Q: The target is a HalOD1 output domain-containing protein from Halostella, and the binder is an 88-residue minibinder.

Target: MGDSDIHRVGTASNDADEQPGTVPDQNDIVERTFEPGANPASEAVVYALSDAADTDPFDIDPLHESVDTDALDALIRRGERSTALSFVHADHYVSVSGAGRVVVAPEKTD

Starting design: NSVTFSPEGEELEFSAGKKKLTLDDIKEIIEELKEYGLSVNDEESLKNMFFFYLIGFFDDDLSEEDKRELAEAAFRIIIKAVKKALKQ

Predicted complex (target, then binder):
Amino acid sequence: MGDSDIHRVGTASNDADEQPGTVPDQNDIVERTFEPGANPASEAVVYALSDAADTDPFDIDPLHESVDTDALDALIRRGERSTALSFVHADHYVSVSGAGRVVVAPEKTD
Amino acid sequence: NSVTFSPEGEELEFSAGKKKLTLDDIKEIIEELKEYGLSVNDEESLKNMFFFYLIGFFDDDLSEEDKRELAEAAFRIIIKAVKKALKQ
Repeated sequence: MGDSDIHRVGTASNDADEQPGTVPDQNDIVERTFEPGANPASEAVVYALSDAADTDPFDIDPLHESVDTDALDALIRRGERSTALSFVHADHYVSVSGAGRVVVAPEKTD
Repeated sequence: NSVTFSPEGEELEFSAGKKKLTLDDIKEIIEELKEYGLSVNDEESLKNMFFFYLIGFFDDDLSEEDKRELAEAAFRIIIKAVKKALKQ
């Protein structure tokens, strides 16, 4: 009698498997906030791209290849809260506003 | 609520208040300027033409000095995007 060969049914404890952290969703837009008077918009954009791409900030392609970073920083710092700029960098859509909000989403298809 | 994405104008979009300027809008302005003999390589002429447009983009309650500085920053962003797009 050899009846010790058992095919496993999946484990039933999948309802408590919470992911670590609730911050970035891999399928969604990365949103970050910053204080325009305290931090440059270009810095906030780099950190948001780092999160969205799951890449070290130092490995992000230089932002100045896509946008004049000094002008970006000045525009967001001195602009009204409603001021916003959108552009593409490192295969991501980037949006940054005078309200201190950065939104990054993956570029769709390539 | 002025944060937007624009799939069709993916290289650049600028907004302030309820006004929006896309790269396509800028390309149309450049084509119109060419009819008057202006070139994108003549940055001073482009700056002067865009400056009138950009000044009107910002809230009338801002001082003229603030509007001027914001318009200059916006122009620097715009001209870089235009030059990159035209080199393609």

How does this design sit on the target?

A: Its first strand pairs with a target strand, through backbone hydrogen bonds from binder Glu13 and Ser15 to target Ser86 and Ala84. Binder Phe14 rests against target Leu75, Thr83 and Leu85. The binder's third helix lies along the target helix bearing Ala71, Leu75 and Arg78, and its N-terminal loop reaches target Tyr93 and Val103. Every structure and change in binding here is a prediction, not a measurement.

Q: With that design as the baseline, how does Leu70Trp in the third helix fare?

A: Predicted affinity stays about the same, so the leucine is kept. Both side chains contact target Leu75 and Arg78. The larger tryptophan trades target Gly79 for Thr83, apparently an even exchange.

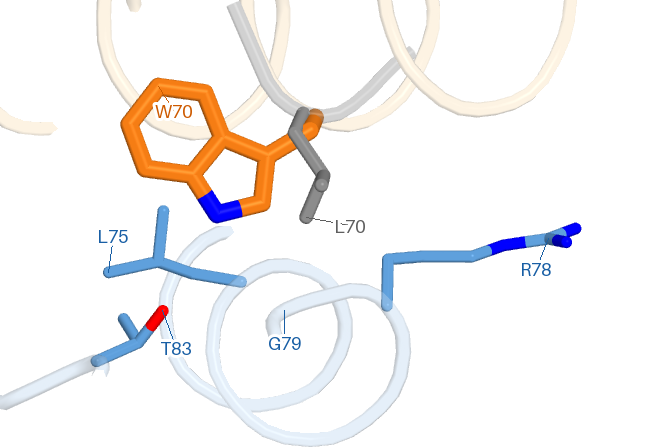
Leu70Trp is shown with the old side chain in gray, the new one in orange, and target Leu75, Arg78, Gly79 and Thr83 in blue. Throughout, dashed lines are the polar contacts of just the one model drawn; some don't hold up in repeat predictions, and the text doesn't count them.

Q: What about Leu70Arg at the same position?

A: It scores level with the baseline and is set aside. Arginine leaves target Leu75 for Glu80 and the like-charged Arg77. Binder Asp66 loses its salt bridge to target Arg78, while binder Gly17 gains a backbone hydrogen bond with target Ser82, which may compensate.

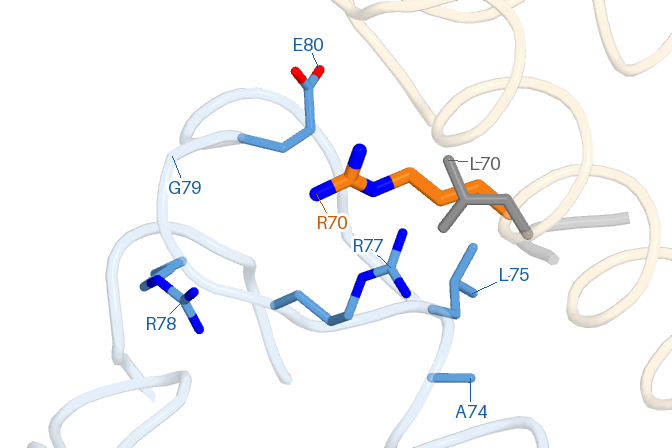
Leu70Arg is shown with target Leu75, Arg77, Arg78 and Glu80.

Q: What happens with Glu13Asp and Ser15Gln together in the first strand?

A: The pair is computed to be neutral, and neither mutation is kept. The hydrogen bonds to target Ser86 and Ala84 persist. They involve only backbone atoms, which probably explains why these side chains can change.

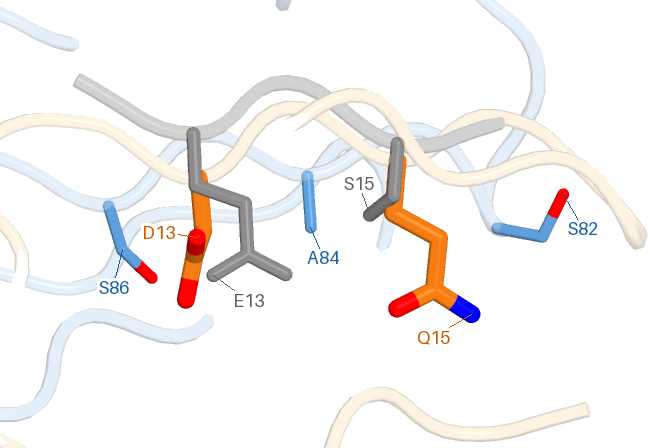
Glu13Asp and Ser15Gln appear with target Ser82, Ala84 and Ser86.

Q: And Phe14Arg, between those two?

A: Predicted affinity decreases, so the phenylalanine stays. Its contacts with target Leu75, Thr83 and Leu85 disappear, and arginine finds no lasting partner. The binder shifts, losing the backbone bonds on either side. A charged group seems poorly suited to this largely nonpolar patch, where the ring may help hold the strands together.

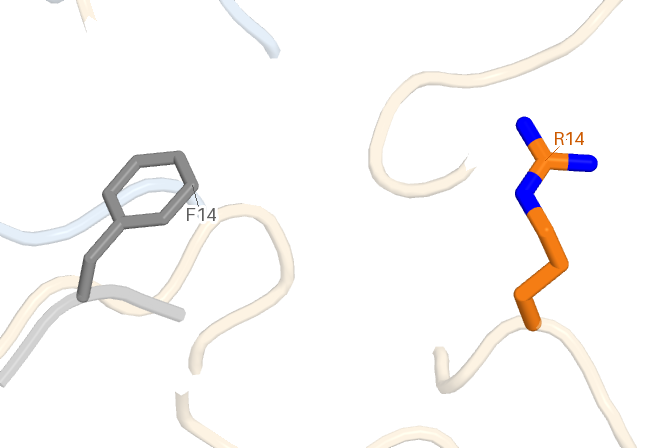
Phe14Arg is shown with the old binder overlaid on the new pose.

Q: How does Ala16Val do, further along the strand?

A: It is predicted to boost binding and becomes the baseline. Alanine only grazes target Ser82 and Thr83, whereas valine sits against Thr83. Its branched side chain probably fills spare room, and valine generally suits strands.

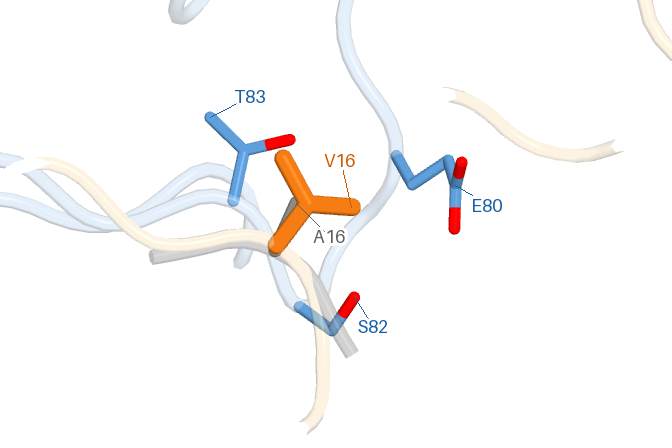
Ala16Val appears with target Glu80, Ser82 and Thr83.

Q: What does Leu12Phe do in the same strand?

A: Predicted affinity increases, and the mutation joins Ala16Val in the baseline. In the Ala16Val design, the leucine only brushes target Leu85 and Ser86, while the broader ring settles against Leu85. Binder Glu11 and Ile77 also gain contacts with target Val88 and Leu72, respectively. Fuller coverage of nonpolar surface is a plausible reason.

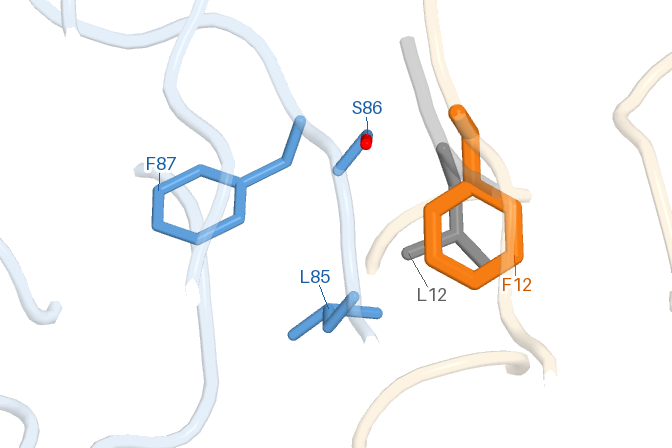
Leu12Phe is shown with target Leu85, Ser86 and Phe87.

Q: What about Lys84His, late in the third helix?

A: Modelled binding is essentially unchanged, and the baseline stands. Lysine lies at the fringe of target Ser66 and Val88, and histidine makes no consistent contact, so little seems to be at stake.

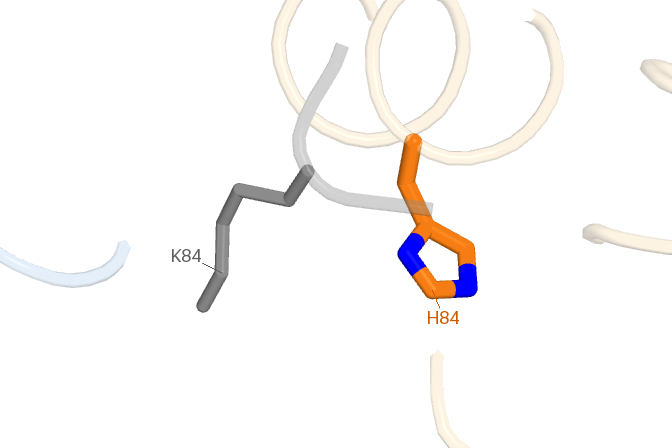
Lys84His is shown with the old binder superimposed on the new pose.

Q: How does a candidate with Ser6Trp in the N-terminal loop and Phe12Thr in the strand compare?

A: It scores far below the baseline and is dropped. Tryptophan spreads over target Tyr93, Val94 and Ser95, where serine hardly reaches Tyr93. Threonine, however, gives up the ring's contact with target Leu85 and only skims Ser86 and Phe87. That lost nonpolar contact is a likely cause, but neither mutation is tested alone.

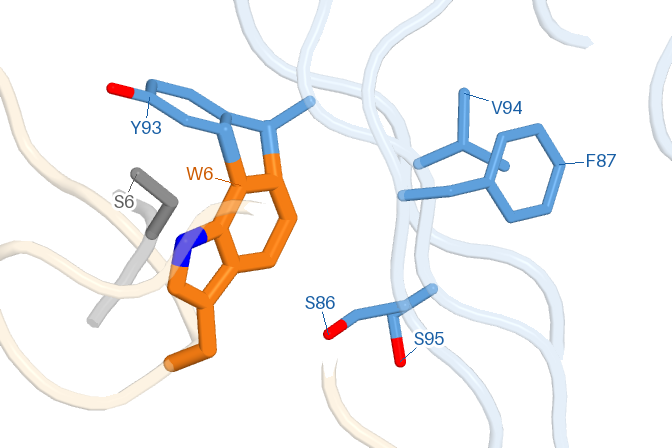
Ser6Trp appears with target residues including Tyr93, Val94 and Ser95.

Q: And Glu13Gln in the strand with Glu69Arg in the third helix?

A: The model finds this candidate about as likely to bind, and it is not adopted. Glutamine preserves the backbone bond to target Ser86. Arginine replaces a salt bridge to target Arg78 with a nearby like charge, and binder Asp66 loses its bridge too. The contacts do not clearly explain why this costs so little.

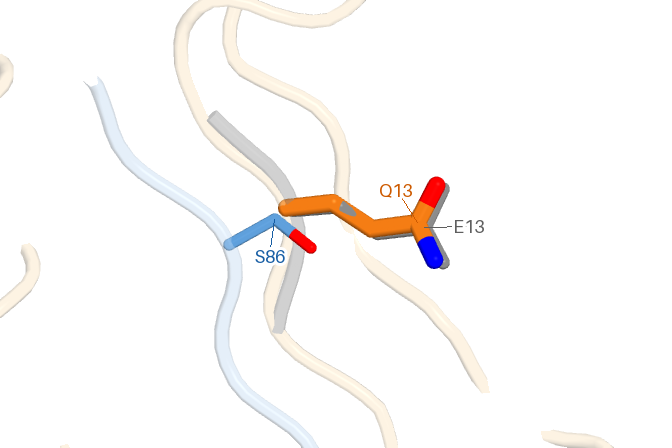
Glu13Gln is shown with target Ser86.

Q: What comes of Ser2Pro near the N-terminus with Ala73Leu in the third helix?

A: The combination is computed to be favorable, and both mutations enter the baseline. Alanine contacts only target Ala71, while leucine spans Ala71, Ala74 and Leu75. Binder Ile77 also reaches target Leu75. Binder position 2 has no stable contact before or after, so closer nonpolar packing between the helices is the likelier explanation, although proline's share cannot be separated.

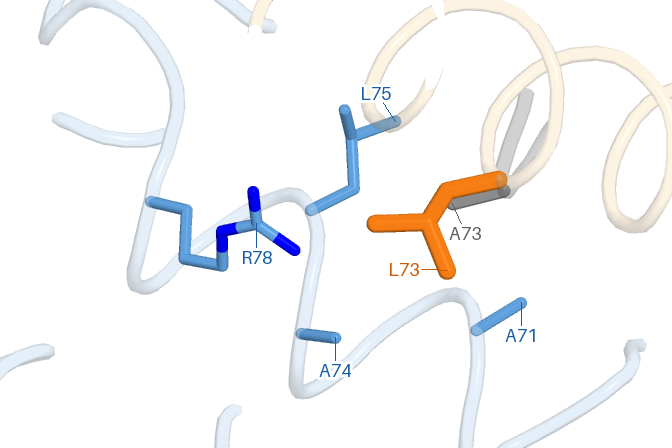
Ala73Leu appears with target Ala71, Ala74, Leu75 and Arg78.

Q: How about Lys19Tyr in the second strand?

A: Predicted affinity holds steady, and the lysine remains. Neither side chain engages the target consistently, so the added ring appears to have nothing to cover.

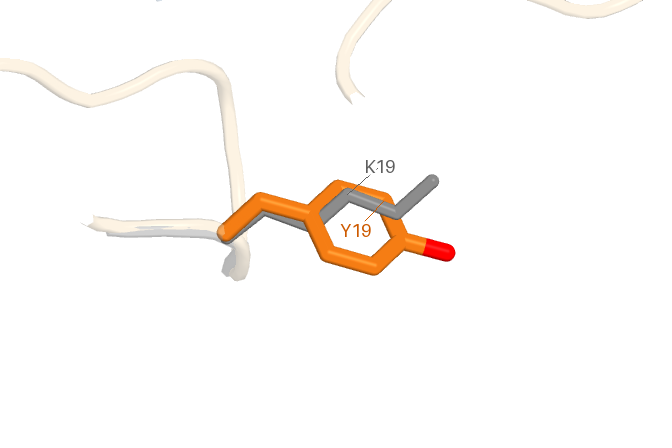
Lys19Tyr is shown in close-up.

Q: What about Phe57His in the second helix with Leu70Tyr in the third?

A: They are predicted to diminish binding greatly, and both are discarded. Histidine loses the phenylalanine's faint contact with target Glu80. Tyrosine keeps target Leu75, exchanges Arg78 for Gly79 and hydrogen-bonds to Thr83. Meanwhile binder Phe58 loses target Leu75, and binder Val16 loses target Glu80. The more polar rings may disturb local packing, even though binder Phe14 gains contacts. Neither mutation can be blamed individually, especially as tryptophan and arginine are tolerated at binder position 70 in the starting design.

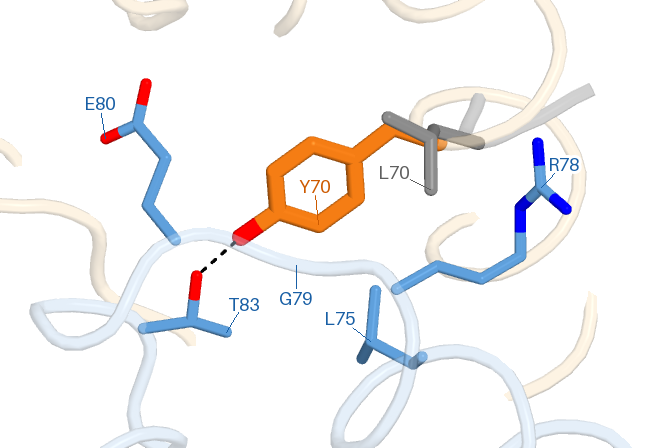
Leu70Tyr is shown with target Leu75, Arg78, Gly79, Glu80 and Thr83.

Q: What does Lys18Asp do in the loop after the first strand?

A: The charge reversal is computed to make little difference and is not retained. Neither residue holds a contact with the target, which probably leaves the charge without a partner either way.

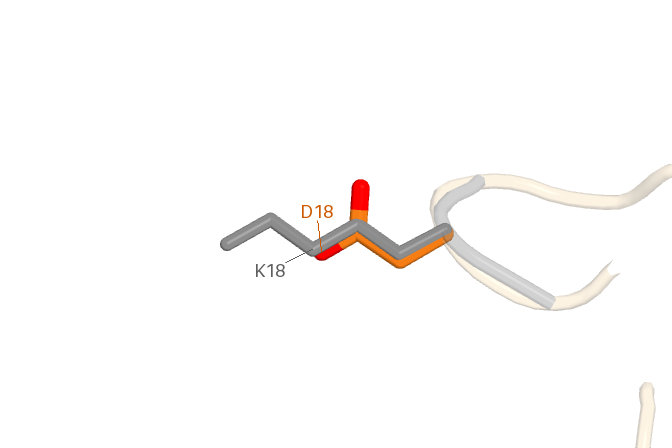
Lys18Asp appears with the old binder overlaid on the new pose.

Q: And Thr4Tyr in the N-terminal loop combined with Lys19Tyr?

A: This candidate scores on a par with the baseline, which stays. Neither position has a persistent target contact in the baseline or as tyrosine. Binder Phe14 picks up target Leu85, without evident benefit.

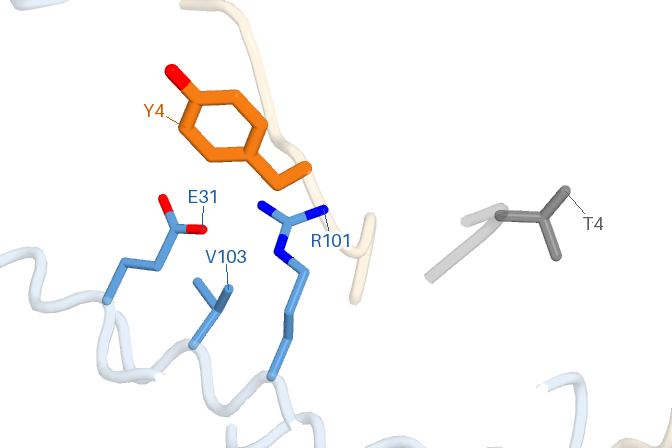
Thr4Tyr is shown with target Glu31, Arg101 and Val103, with the old binder overlaid on the new pose.

Q: How does Glu13Met fare in the first strand?

A: Predicted binding is much the same, so the glutamate stays. Methionine retains the backbone bond to target Ser86 and also leans against that residue, while binder Leu70 loses target Leu75. As with aspartate and glutamine, the backbone seems to be what counts here.

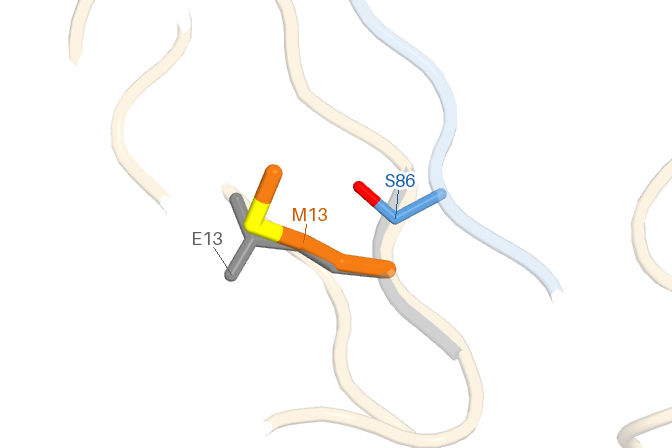
Glu13Met appears with target Ser86.

Q: What about Val3Ile in the N-terminal loop?

A: By the model, it is about equally likely to bind, and it is not carried forward. Valine makes only glancing contact with target Ser97 and Arg101, and the slightly larger isoleucine finds no regular partner.

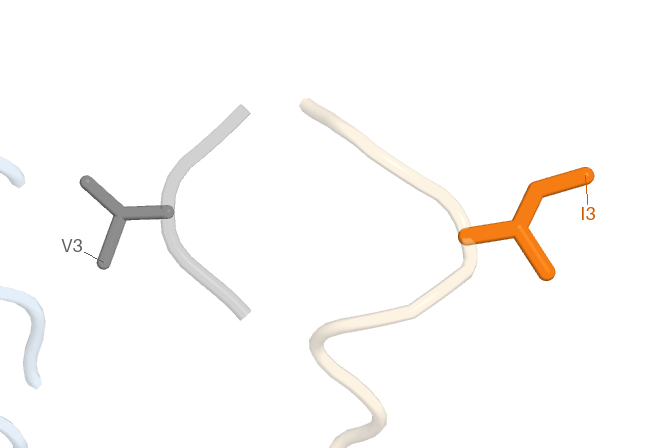
Val3Ile is shown with the old binder superimposed on the new pose.

Q: Which design is best overall?

A: The one carrying Ser2Pro, Leu12Phe, Ala16Val and Ala73Leu. It scores far above the starting design, and its interface is predicted with confidence.

Final design: NPVTFSPEGEEFEFSVGKKKLTLDDIKEIIEELKEYGLSVNDEESLKNMFFFYLIGFFDDDLSEEDKRELAELAFRIIIKAVKKALKQ

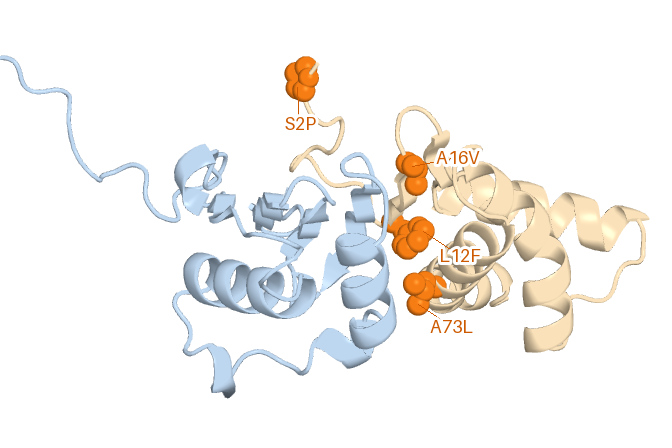
The whole final complex shows the target in pale blue and the binder in pale orange, with side chains that differ from the start as orange spheres.

Q: What does this target want from a binder?

A: The predictions favor a strand whose backbone, at binder positions 13, 15 and 17, pairs with target Ser86, Ala84 and Ser82. The side chains at binder positions 13 and 15 tolerate the changes tried. Their neighbors do best as nonpolar residues, with binder Phe12 against target Leu85, binder Phe14 against target Leu75, and the branched binder Val16 against target Thr83.

They also favor a hydrophobic helix face, with binder Leu70, Leu73 and Ile77 covering the region around target Ala71 and Leu75, helped by binder Phe58. At the edges, binder Phe5 and Pro7 cover target Val103, and binder Glu69 and Arg76 form salt bridges with target Arg78 and Asp68, though the bridge to Arg78 appears dispensable.

The predictions argue against arginine at binder position 14, against Ser6Trp with Phe12Thr, and against Phe57His with Leu70Tyr. They show no gain from the mutations tried at the outlying binder positions 3, 4, 18, 19 and 84.